# A nanobody on the strands of a Paenibacillus DUF2283 protein

The nanobody covers a surface made mostly of β-strands on its target, a DUF2283 domain-containing protein from Paenibacillus. Two tyrosines lie there among aliphatic side chains, with polar and charged groups alongside.

Target sequence: MIKYTYDRRILSIQETAAGRDVEFQIEFHEDNGLEAGLLDIQRQFDNNEVITDVMFYSYPHRKHLVVVRQDFYIDFVLALMKQRLLLSVQWE

Starting nanobody (VHH): QVQLQESGGGLVQAGGSLRLSCVASGRDASLNQAVWFRQAPGKERKFVAAILRVSTLYAESVKGRFTISRDNAKNTVHLQMNSLKPEDTAVYYCHSRDMRRKVEYWGKGTQVTVSS

This is the structural model for those sequences.
């Protein structure tokens, strides 16, 4: 199990299980440039030579839905950490 | 080649309700993700609500009044619109995006008119 923490004043992250996928709802509470990190993550997954089931949907007011197949769950969480959107990531 | 068709629009008095439907058809028709947009005359198309397999997201102007849902058995997405206001008057479009194939689909739209 991976557990992560983030600053809830800056963003919200909600996970919902959907079959073999995890649906992330990510909202940035301020226009402080941190959304660019999520767009960079999207570019990294979109440039993969292998078909990936990490799909990004962006909406007004800094709201994002990301569908992550379980094979890529850890990759996505670590990508969030690399972009400094998370404060900590640990095994549990 | 997915085709989207909206229905359920019409004229309703303020405070009333309407239920829109978006039906997907064609080979491999599946609504993994669907969005309702609306466009008033002379205005830009605006986001209303989105649904993934489970998760939903709403524009602030409709939160609490509109509910997006899906019926996977019928490849249908619905938008239940309650407490309608004249500012909800618009053509409502159903949209779906297949990010793996990098294609998107639009319906032709359904008119919603809310009279005061």
């Amino acid at each position: 199990m991976i557990k992560y923490t983030y600053d809830r004043r800056i963003l919200s992250i909600q996970e919902t299980a959907a079959g073999r996928d995890v649906e992330f709802q990510i909202e940035f509470h301020e226009d402080n440039g941190l959304e660019a990190g999520l767009l960079d993550i999207q570019r990294q997954f979109d440039n993969n030579e292998v078909i990936t089931d990490v799909m990004f949907y962006s909406y007004p007011h800094r709201k994002h839905l990301v569908v992550v197949r379980q094979d890529f769950y850890i990759d996505f969480v670590l990508a969030l950490m690399k972009q400094r959107l998370l404060l900590s990531v640990q095994w549990e | 080649q997915v085709q989207l068709q909206e229905s359920g629009g019409g004229l309703v008095q303020a405070g009333g309700s309407l239920r829109l439907s978006c039906v997907a058809s064609g080979r491999d028709a599946s609504l993994n993700q669907a969005v309702w947009f609306r466009q008033a005359p002379g205005k830009e198309r605006k986001f209303v609500a989105a649904i993934l397999r489970v998760s939903t997201l709403y524009a602030e102007s409709v939160k609490g009044r509109f509910t997006i849902s899906r019926d996977n058995a019928k490849n249908t997405v619905h938008l239940q619109m309650n407490s309608l206001k004249p500012e909800d008057t618009a053509v409502y479009y159903c949209h779906s995006r297949d990010m793996r194939r990098k294609v998107e689909y639009w319906g032709k739209g359904t008119q919603v008119t809310v009279s005061s």

Numbering runs sequentially along each chain and follows no antibody scheme. At the outset, the binder's CDR2 lies against target Glu23 and reaches Thr16, Ala18, Leu65 and Val67. CDR1 meets target Tyr57 and Tyr59, the framework also rests on Tyr59, and CDR3 covers Met55 and Tyr57.

All structures and outcomes here are computed, and none comes from an experiment. Each candidate is built on the best design so far, the parent sequence, and compared with it.

## p.Gln33Val/p.Thr56Pro/p.Met99Lys

Binder Gln33 rests on target Tyr57 and hydrogen-bonds to Tyr59, Thr56 grazes target Gln25, and Met99 covers target Met55 and Tyr57. Replacing all three is predicted to destabilize the complex severely. No reliable pose emerges, and with one change in each CDR the cause cannot be assigned.

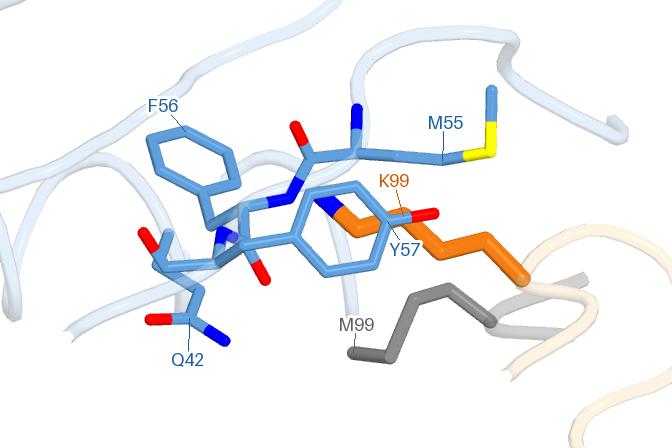
Binder p.Met99Lys is overlaid on the parent pose, old side chain gray and new orange, with target Met55, Phe56 and Tyr57 in blue. Each close-up shows one of several predicted models, with close polar atoms joined by dashes; the text counts only contacts that most of the models share.

## p.Tyr58Glu

Tyr58, in CDR2, only brushes target Lys63. With glutamate there, the modelled interaction gets stronger, and this candidate becomes the parent sequence. Glu58 makes the same marginal contact, so packing does not explain the gain, though a negative charge near the lysine may help.

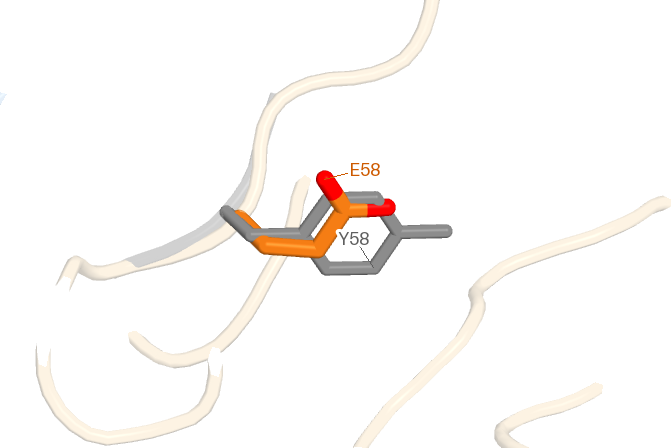
Binder p.Tyr58Glu is shown with no target residue close enough to draw.

## p.Val54Ile/p.Glu58Tyr

In CDR2, Val54 sits against target Thr16 and Ala18, its backbone hydrogen-bonded to Glu23, while Glu58 skims target Lys63. The pair is predicted to be damaging and is dropped. The binder adopts another pose, with Ile54 against target Ile51 and backbone hydrogen bonds from Ile54 to target Asp53 and from Tyr58 to target Asp21. Giving up the glutamate may account for part of the loss.

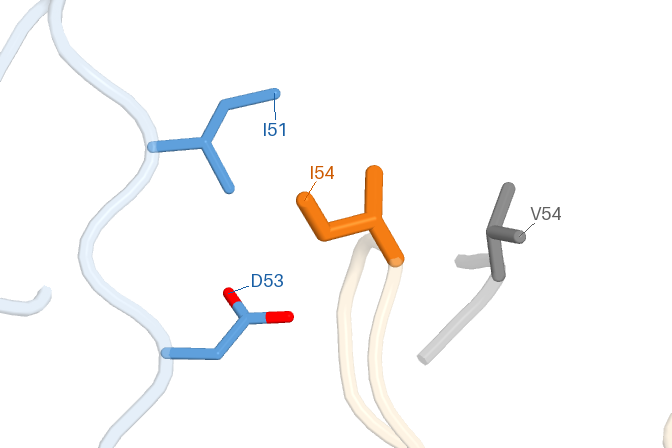
Binder p.Val54Ile appears beside target Ile51 and Asp53, with the old binder overlaid on the new pose.

## p.Thr56Pro

This candidate changes only CDR2 Thr56, which hardly reaches target Gln25. The modelled interaction gets much weaker, and the binder cannot be placed with confidence. So slight a contact does not explain the loss; proline may restrict the backbone in a way this particular parent sequence accommodates poorly.

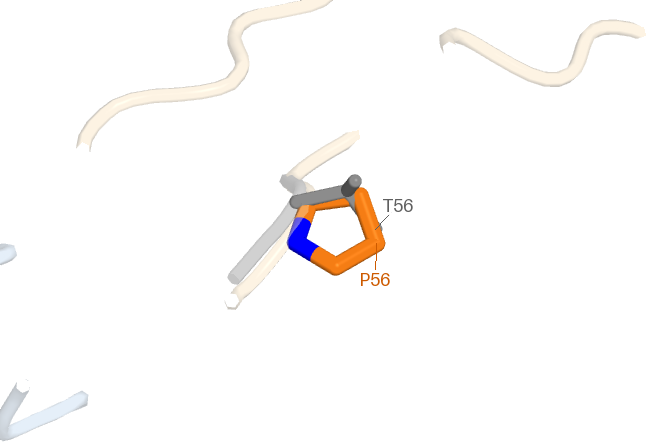
Binder p.Thr56Pro is overlaid on the parent pose, with no target residue near enough to draw.

## p.Leu57Arg

Leu57 of CDR2 lies against target Tyr59 and Lys63. Arginine here is predicted to be highly damaging, leaving no dependable pose. A longer, positively charged side chain probably fits poorly between an aromatic ring and a lysine.

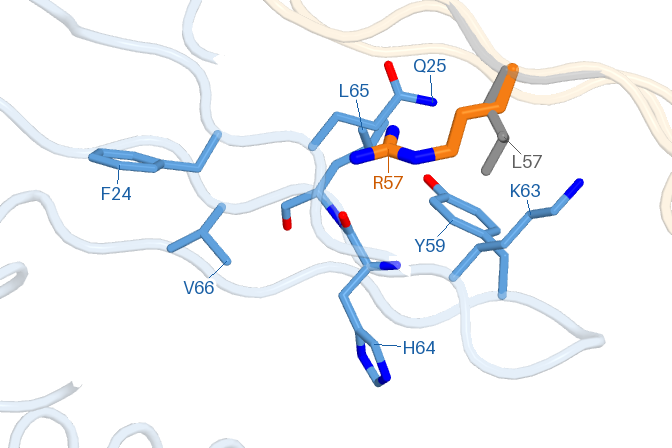
Binder p.Leu57Arg is overlaid on the parent pose near target Gln25, Tyr59, Lys63 and Leu65.

## p.Leu52Phe/p.Arg53Leu/p.Ser55Asp

Binder Leu52 nestles among target Glu23, Tyr57, Leu65 and Val67. Its CDR2 neighbours Arg53 and Ser55 both hydrogen-bond to Glu23, and Arg53 also touches target Ala18. Together the substitutions are predicted to destabilize the complex greatly, and the pose becomes uncertain. Aspartate facing a glutamate is a plausible cause, although it is not tested alone.

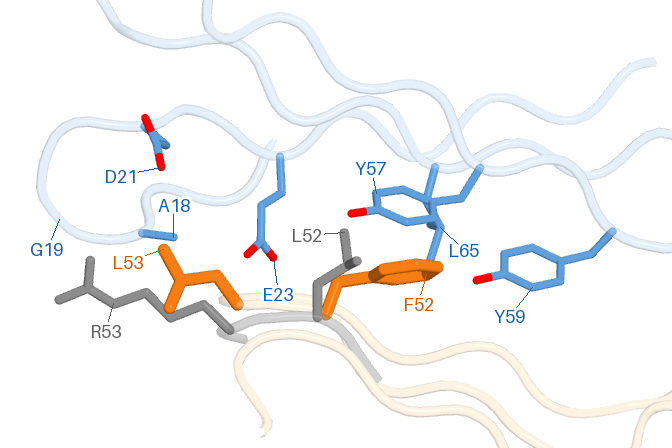
Binder p.Leu52Phe/p.Arg53Leu is overlaid on the parent pose near target Ala18, Glu23, Tyr57 and Leu65.

## p.Gln33Val/p.Ala34Ile/p.Thr56Pro

In CDR1, Gln33 contacts both target tyrosines and Ala34 has no consistent partner; in CDR2, Thr56 grazes target Gln25. This combination is predicted to be highly advantageous, and all three substitutions pass into the parent sequence.

Val33 stays on target Tyr57 without the bond to Tyr59, Ile34 still makes no steady contact, and Pro56 gains a backbone hydrogen bond to target Gln25. Binder Ser55 now bonds to target Thr16 and leans on Gln25, while Arg53 leaves target Ala18. The same proline appears in two earlier candidates predicted to be damaging, once with Val33, so its effect seems to depend on context. Ile34 might help by adjusting the nanobody's internal packing, but no candidate isolates it.

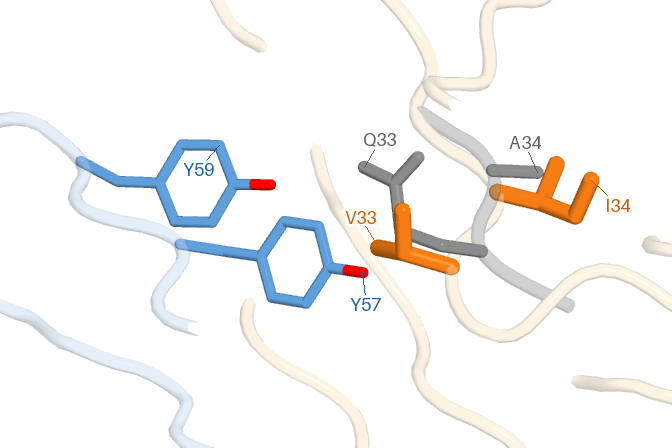
Binder p.Gln33Val/p.Ala34Ile is shown with target Tyr57 and Tyr59.

## p.Ser55Ala

Binder Ser55 hydrogen-bonds to target Thr16 and Glu23, holds Glu23 through its backbone too, and touches Gln25. With alanine, the modelled interaction gets far weaker and no trustworthy pose remains. Only the hydroxyl is removed, which suggests that its hydrogen bonds help anchor CDR2.

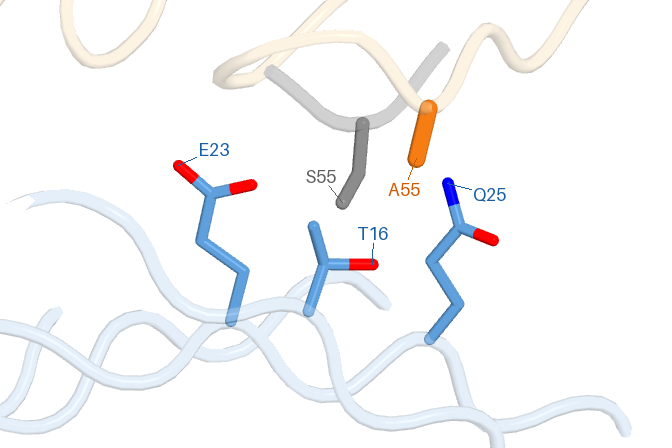
Binder p.Ser55Ala is shown with target Thr16, Glu23 and Gln25.

## p.Asn32His/p.Leu52Thr

Asn32 of CDR1 brushes target Met55 and Tyr57, while Leu52 fills the space among target Glu23, Tyr57, Leu65 and Val67. The pair is predicted to be very damaging, with no convincing placement of the binder. Threonine may be too short and polar for that space, though the histidine could contribute.

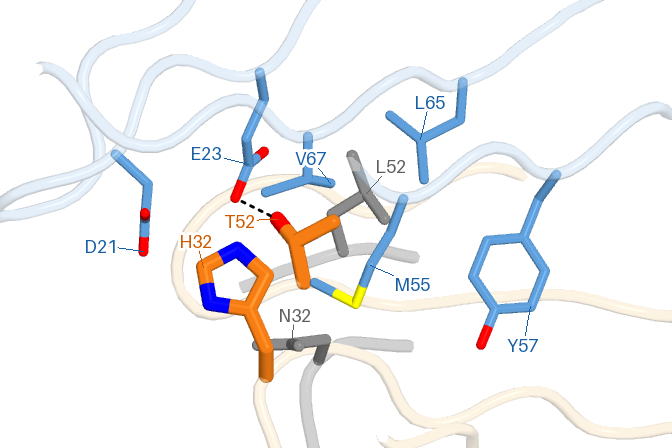
Binder p.Asn32His/p.Leu52Thr appears with target Glu23, Met55, Tyr57, Leu65 and Val67.

## p.Leu57Ile

Binder Leu57, now touching target Tyr59, Lys63 and Leu65, is exchanged for its isomer. This is predicted to destabilize the complex sharply, and the pose is unresolved. Taken with the arginine result, it suggests that leucine's shape matters here and hydrophobicity alone is insufficient.

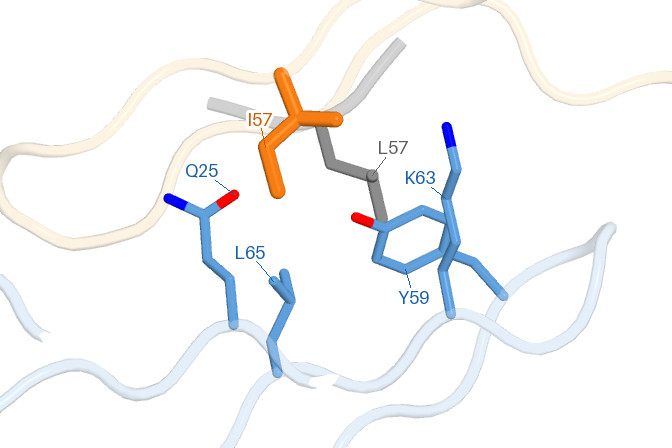
Target Gln25, Tyr59, Lys63 and Leu65 are drawn around binder p.Leu57Ile.

## p.Val33Gln/p.Leu52Ala

Binder Val33, on target Tyr57, reverts to glutamine, and Leu52, against target Glu23, Tyr57, Leu65 and Val67, shrinks to alanine. The modelled interaction gets weaker, so the parent sequence stays. Gln33 recovers its bond to target Tyr59, but Ala52 reaches only target Glu23 and Leu65. Binder Val35 also loses target Tyr59, and Leu57 loses target Leu65. The lost packing probably outweighs the restored bond.

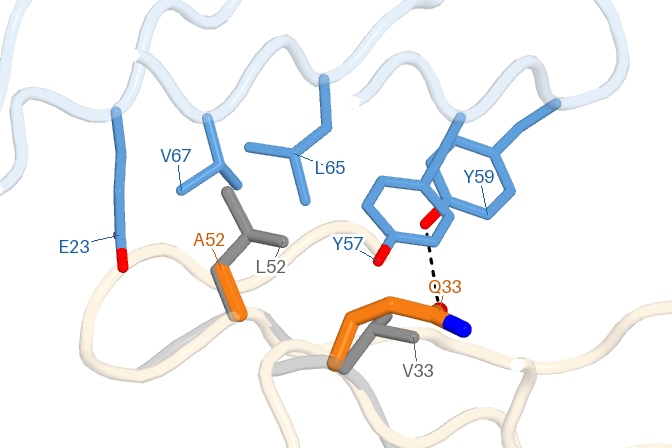
Binder p.Val33Gln/p.Leu52Ala appears with target Glu23, Tyr57, Tyr59, Leu65 and Val67.

## p.Ala50Leu/p.Val54Phe/p.Arg97Lys

In CDR2, Ala50 abuts target Tyr59 and Val54 covers target Thr16 and Ala18; Arg97 of CDR3 skims target Tyr57. The combination is predicted to be severely damaging and yields no reliable pose. Enlarging two side chains already against the target may cause crowding, but their effects cannot be separated.

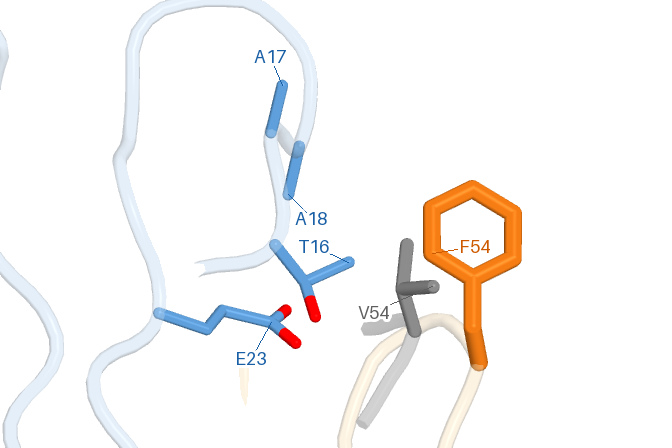
Binder p.Val54Phe is shown with target Thr16, Ala17, Ala18 and Glu23.

## p.Asn32Pro

Binder Asn32 makes only glancing contact with target Met55 and Tyr57. Proline is predicted to be tolerated, with essentially no change, and is not carried forward. Pro32 remains peripheral. In CDR3, Arg97 gains a backbone hydrogen bond to target Tyr57 and Met99 reaches target Phe56, without evident benefit.

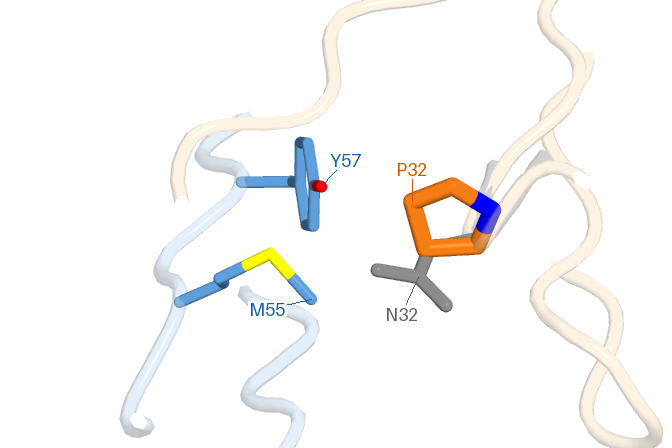
Binder p.Asn32Pro is shown beside target Met55 and Tyr57.

## p.Leu52Arg/p.Val54Ser

Both binder residues contact target Glu23, with Leu52 also on target Tyr57, Leu65 and Val67, and Val54 on Thr16 and Ala18. The modelled interaction gets much weaker, and no pose is well defined. Putting charged and polar groups in place of two hydrophobic contacts is the likely cost.

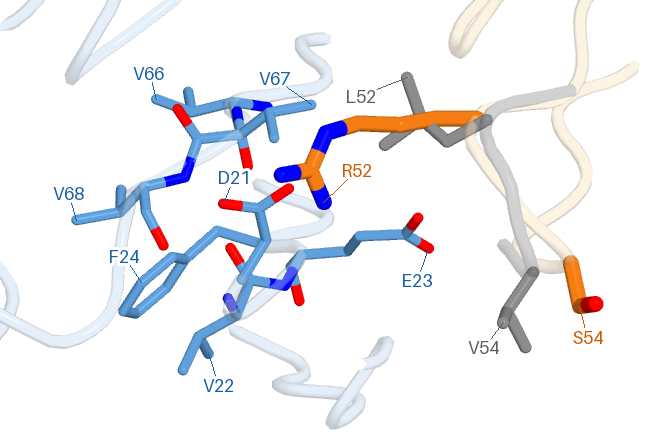
Binder p.Leu52Arg/p.Val54Ser is overlaid on the parent pose near target Asp21, Glu23 and Val67.

## p.Leu52Phe/p.Arg53Lys/p.Leu57Gln

Binder Leu52 and Leu57 share target Leu65 and touch Tyr57 and Tyr59 respectively, while the Arg53 backbone bonds to target Glu23. These substitutions are predicted to destabilize the complex heavily, leaving its geometry uncertain. The leucine changes are the likelier causes, since lysine could make the same backbone bond.

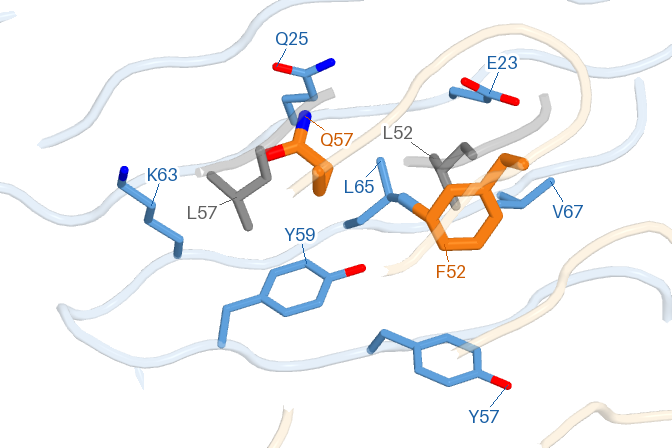
Binder p.Leu52Phe/p.Leu57Gln appears with target Glu23, Tyr57, Tyr59, Lys63 and Leu65.

## p.Leu52Gln

Here binder Leu52 changes alone, amid target Glu23, Tyr57, Leu65 and Val67. Glutamine is predicted to be highly damaging, and the binder finds no assured position. Every candidate replacing this leucine fares worse, consistent with a site that prefers an aliphatic side chain of its size.

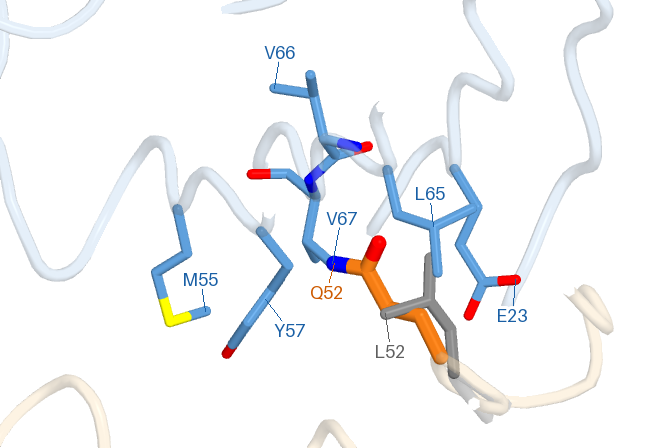
Binder p.Leu52Gln is overlaid on the parent pose near target Glu23, Tyr57, Leu65 and Val67.

## p.Arg97Glu/p.Met99Lys

In CDR3, Arg97 grazes target Tyr57 and Met99 lies across target Met55 and Tyr57. The pair is predicted to stabilize the complex and joins the parent sequence. Glu97 remains marginal, whereas Lys99 keeps the packing and adds a hydrogen bond to the backbone of target Phe56. That bond may explain the gain, though the charge reversal at binder position 97 could also matter.

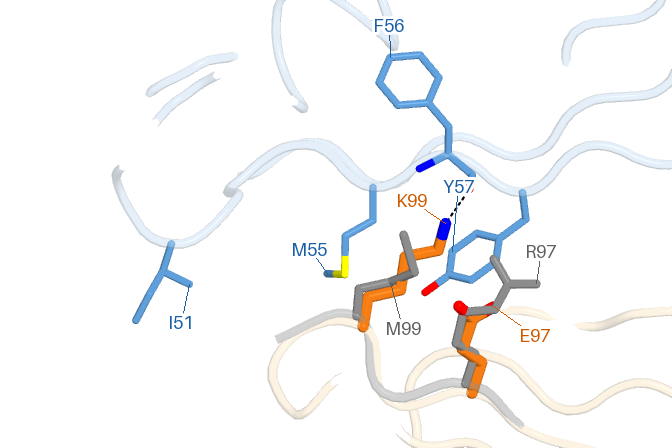
Binder p.Arg97Glu/p.Met99Lys is shown with target Ile51, Met55, Phe56 and Tyr57.

## p.Lys99Leu

Binder Lys99 stretches over target Met55 and Tyr57 and bonds to the Phe56 backbone. With leucine, the modelled interaction gets weaker, so lysine stays. Leu99 keeps both packing partners but cannot make the hydrogen bond, which supports a role for lysine's amino group.

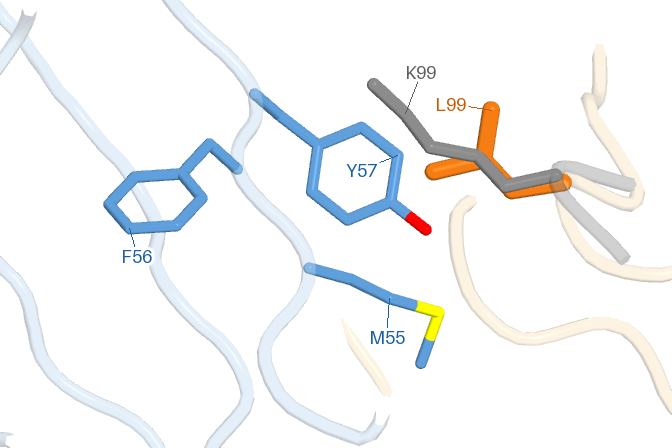
Binder p.Lys99Leu is shown with target Met55, Phe56 and Tyr57.

## p.Gln33Val/p.Ala34Ile/p.Thr56Pro/p.Tyr58Glu/p.Arg97Glu/p.Met99Lys

The best design overall carries these six substitutions. Its modelled interaction is far stronger than the starting nanobody's, and its interface is predicted with confidence.

Final sequence: QVQLQESGGGLVQAGGSLRLSCVASGRDASLNVIVWFRQAPGKERKFVAAILRVSPLEAESVKGRFTISRDNAKNTVHLQMNSLKPEDTAVYYCHSEDKRRKVEYWGKGTQVTVSS

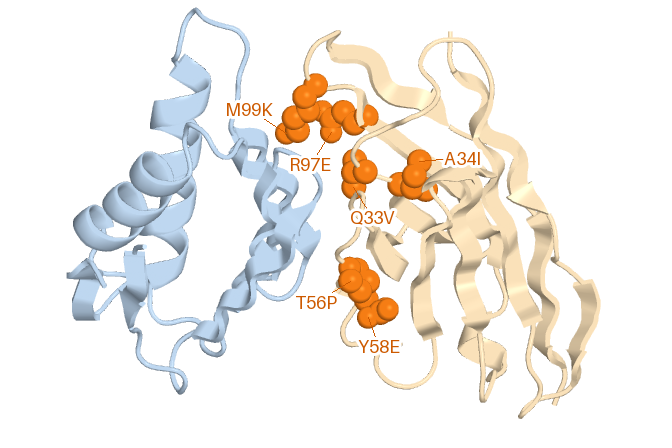
The whole final complex shows the target in pale blue and the binder in pale orange, with side chains that differ from the start as orange spheres.

## What this target wants from a binder

The predictions favor an interface centred on CDR2. The backbones of binder residues 53 to 55 and the Ser55 hydroxyl hold target Glu23, while Leu52 and Leu57 cover the hydrophobic patch around target Leu65 and the two tyrosines. Compact side chains at binder Val33, Val35, Ala50 and Val54, with framework Phe47, complete the packing, although none is tested alone.

At binder position 99, the predictions prefer lysine, which can both pack and donate a hydrogen bond to the target backbone. Negative charge seems welcome near target Lys63: binder Glu58 outperforms tyrosine, and framework Glu60 forms a salt bridge with that lysine in the final model, despite lying close to target Glu27.

The models argue against replacing either CDR2 leucine, removing the Ser55 hydroxyl and, less certainly, adding bulk at binder positions 50 and 54. They favor Pro56 only in the company of Val33 and Ile34, so those three binder residues are best kept together.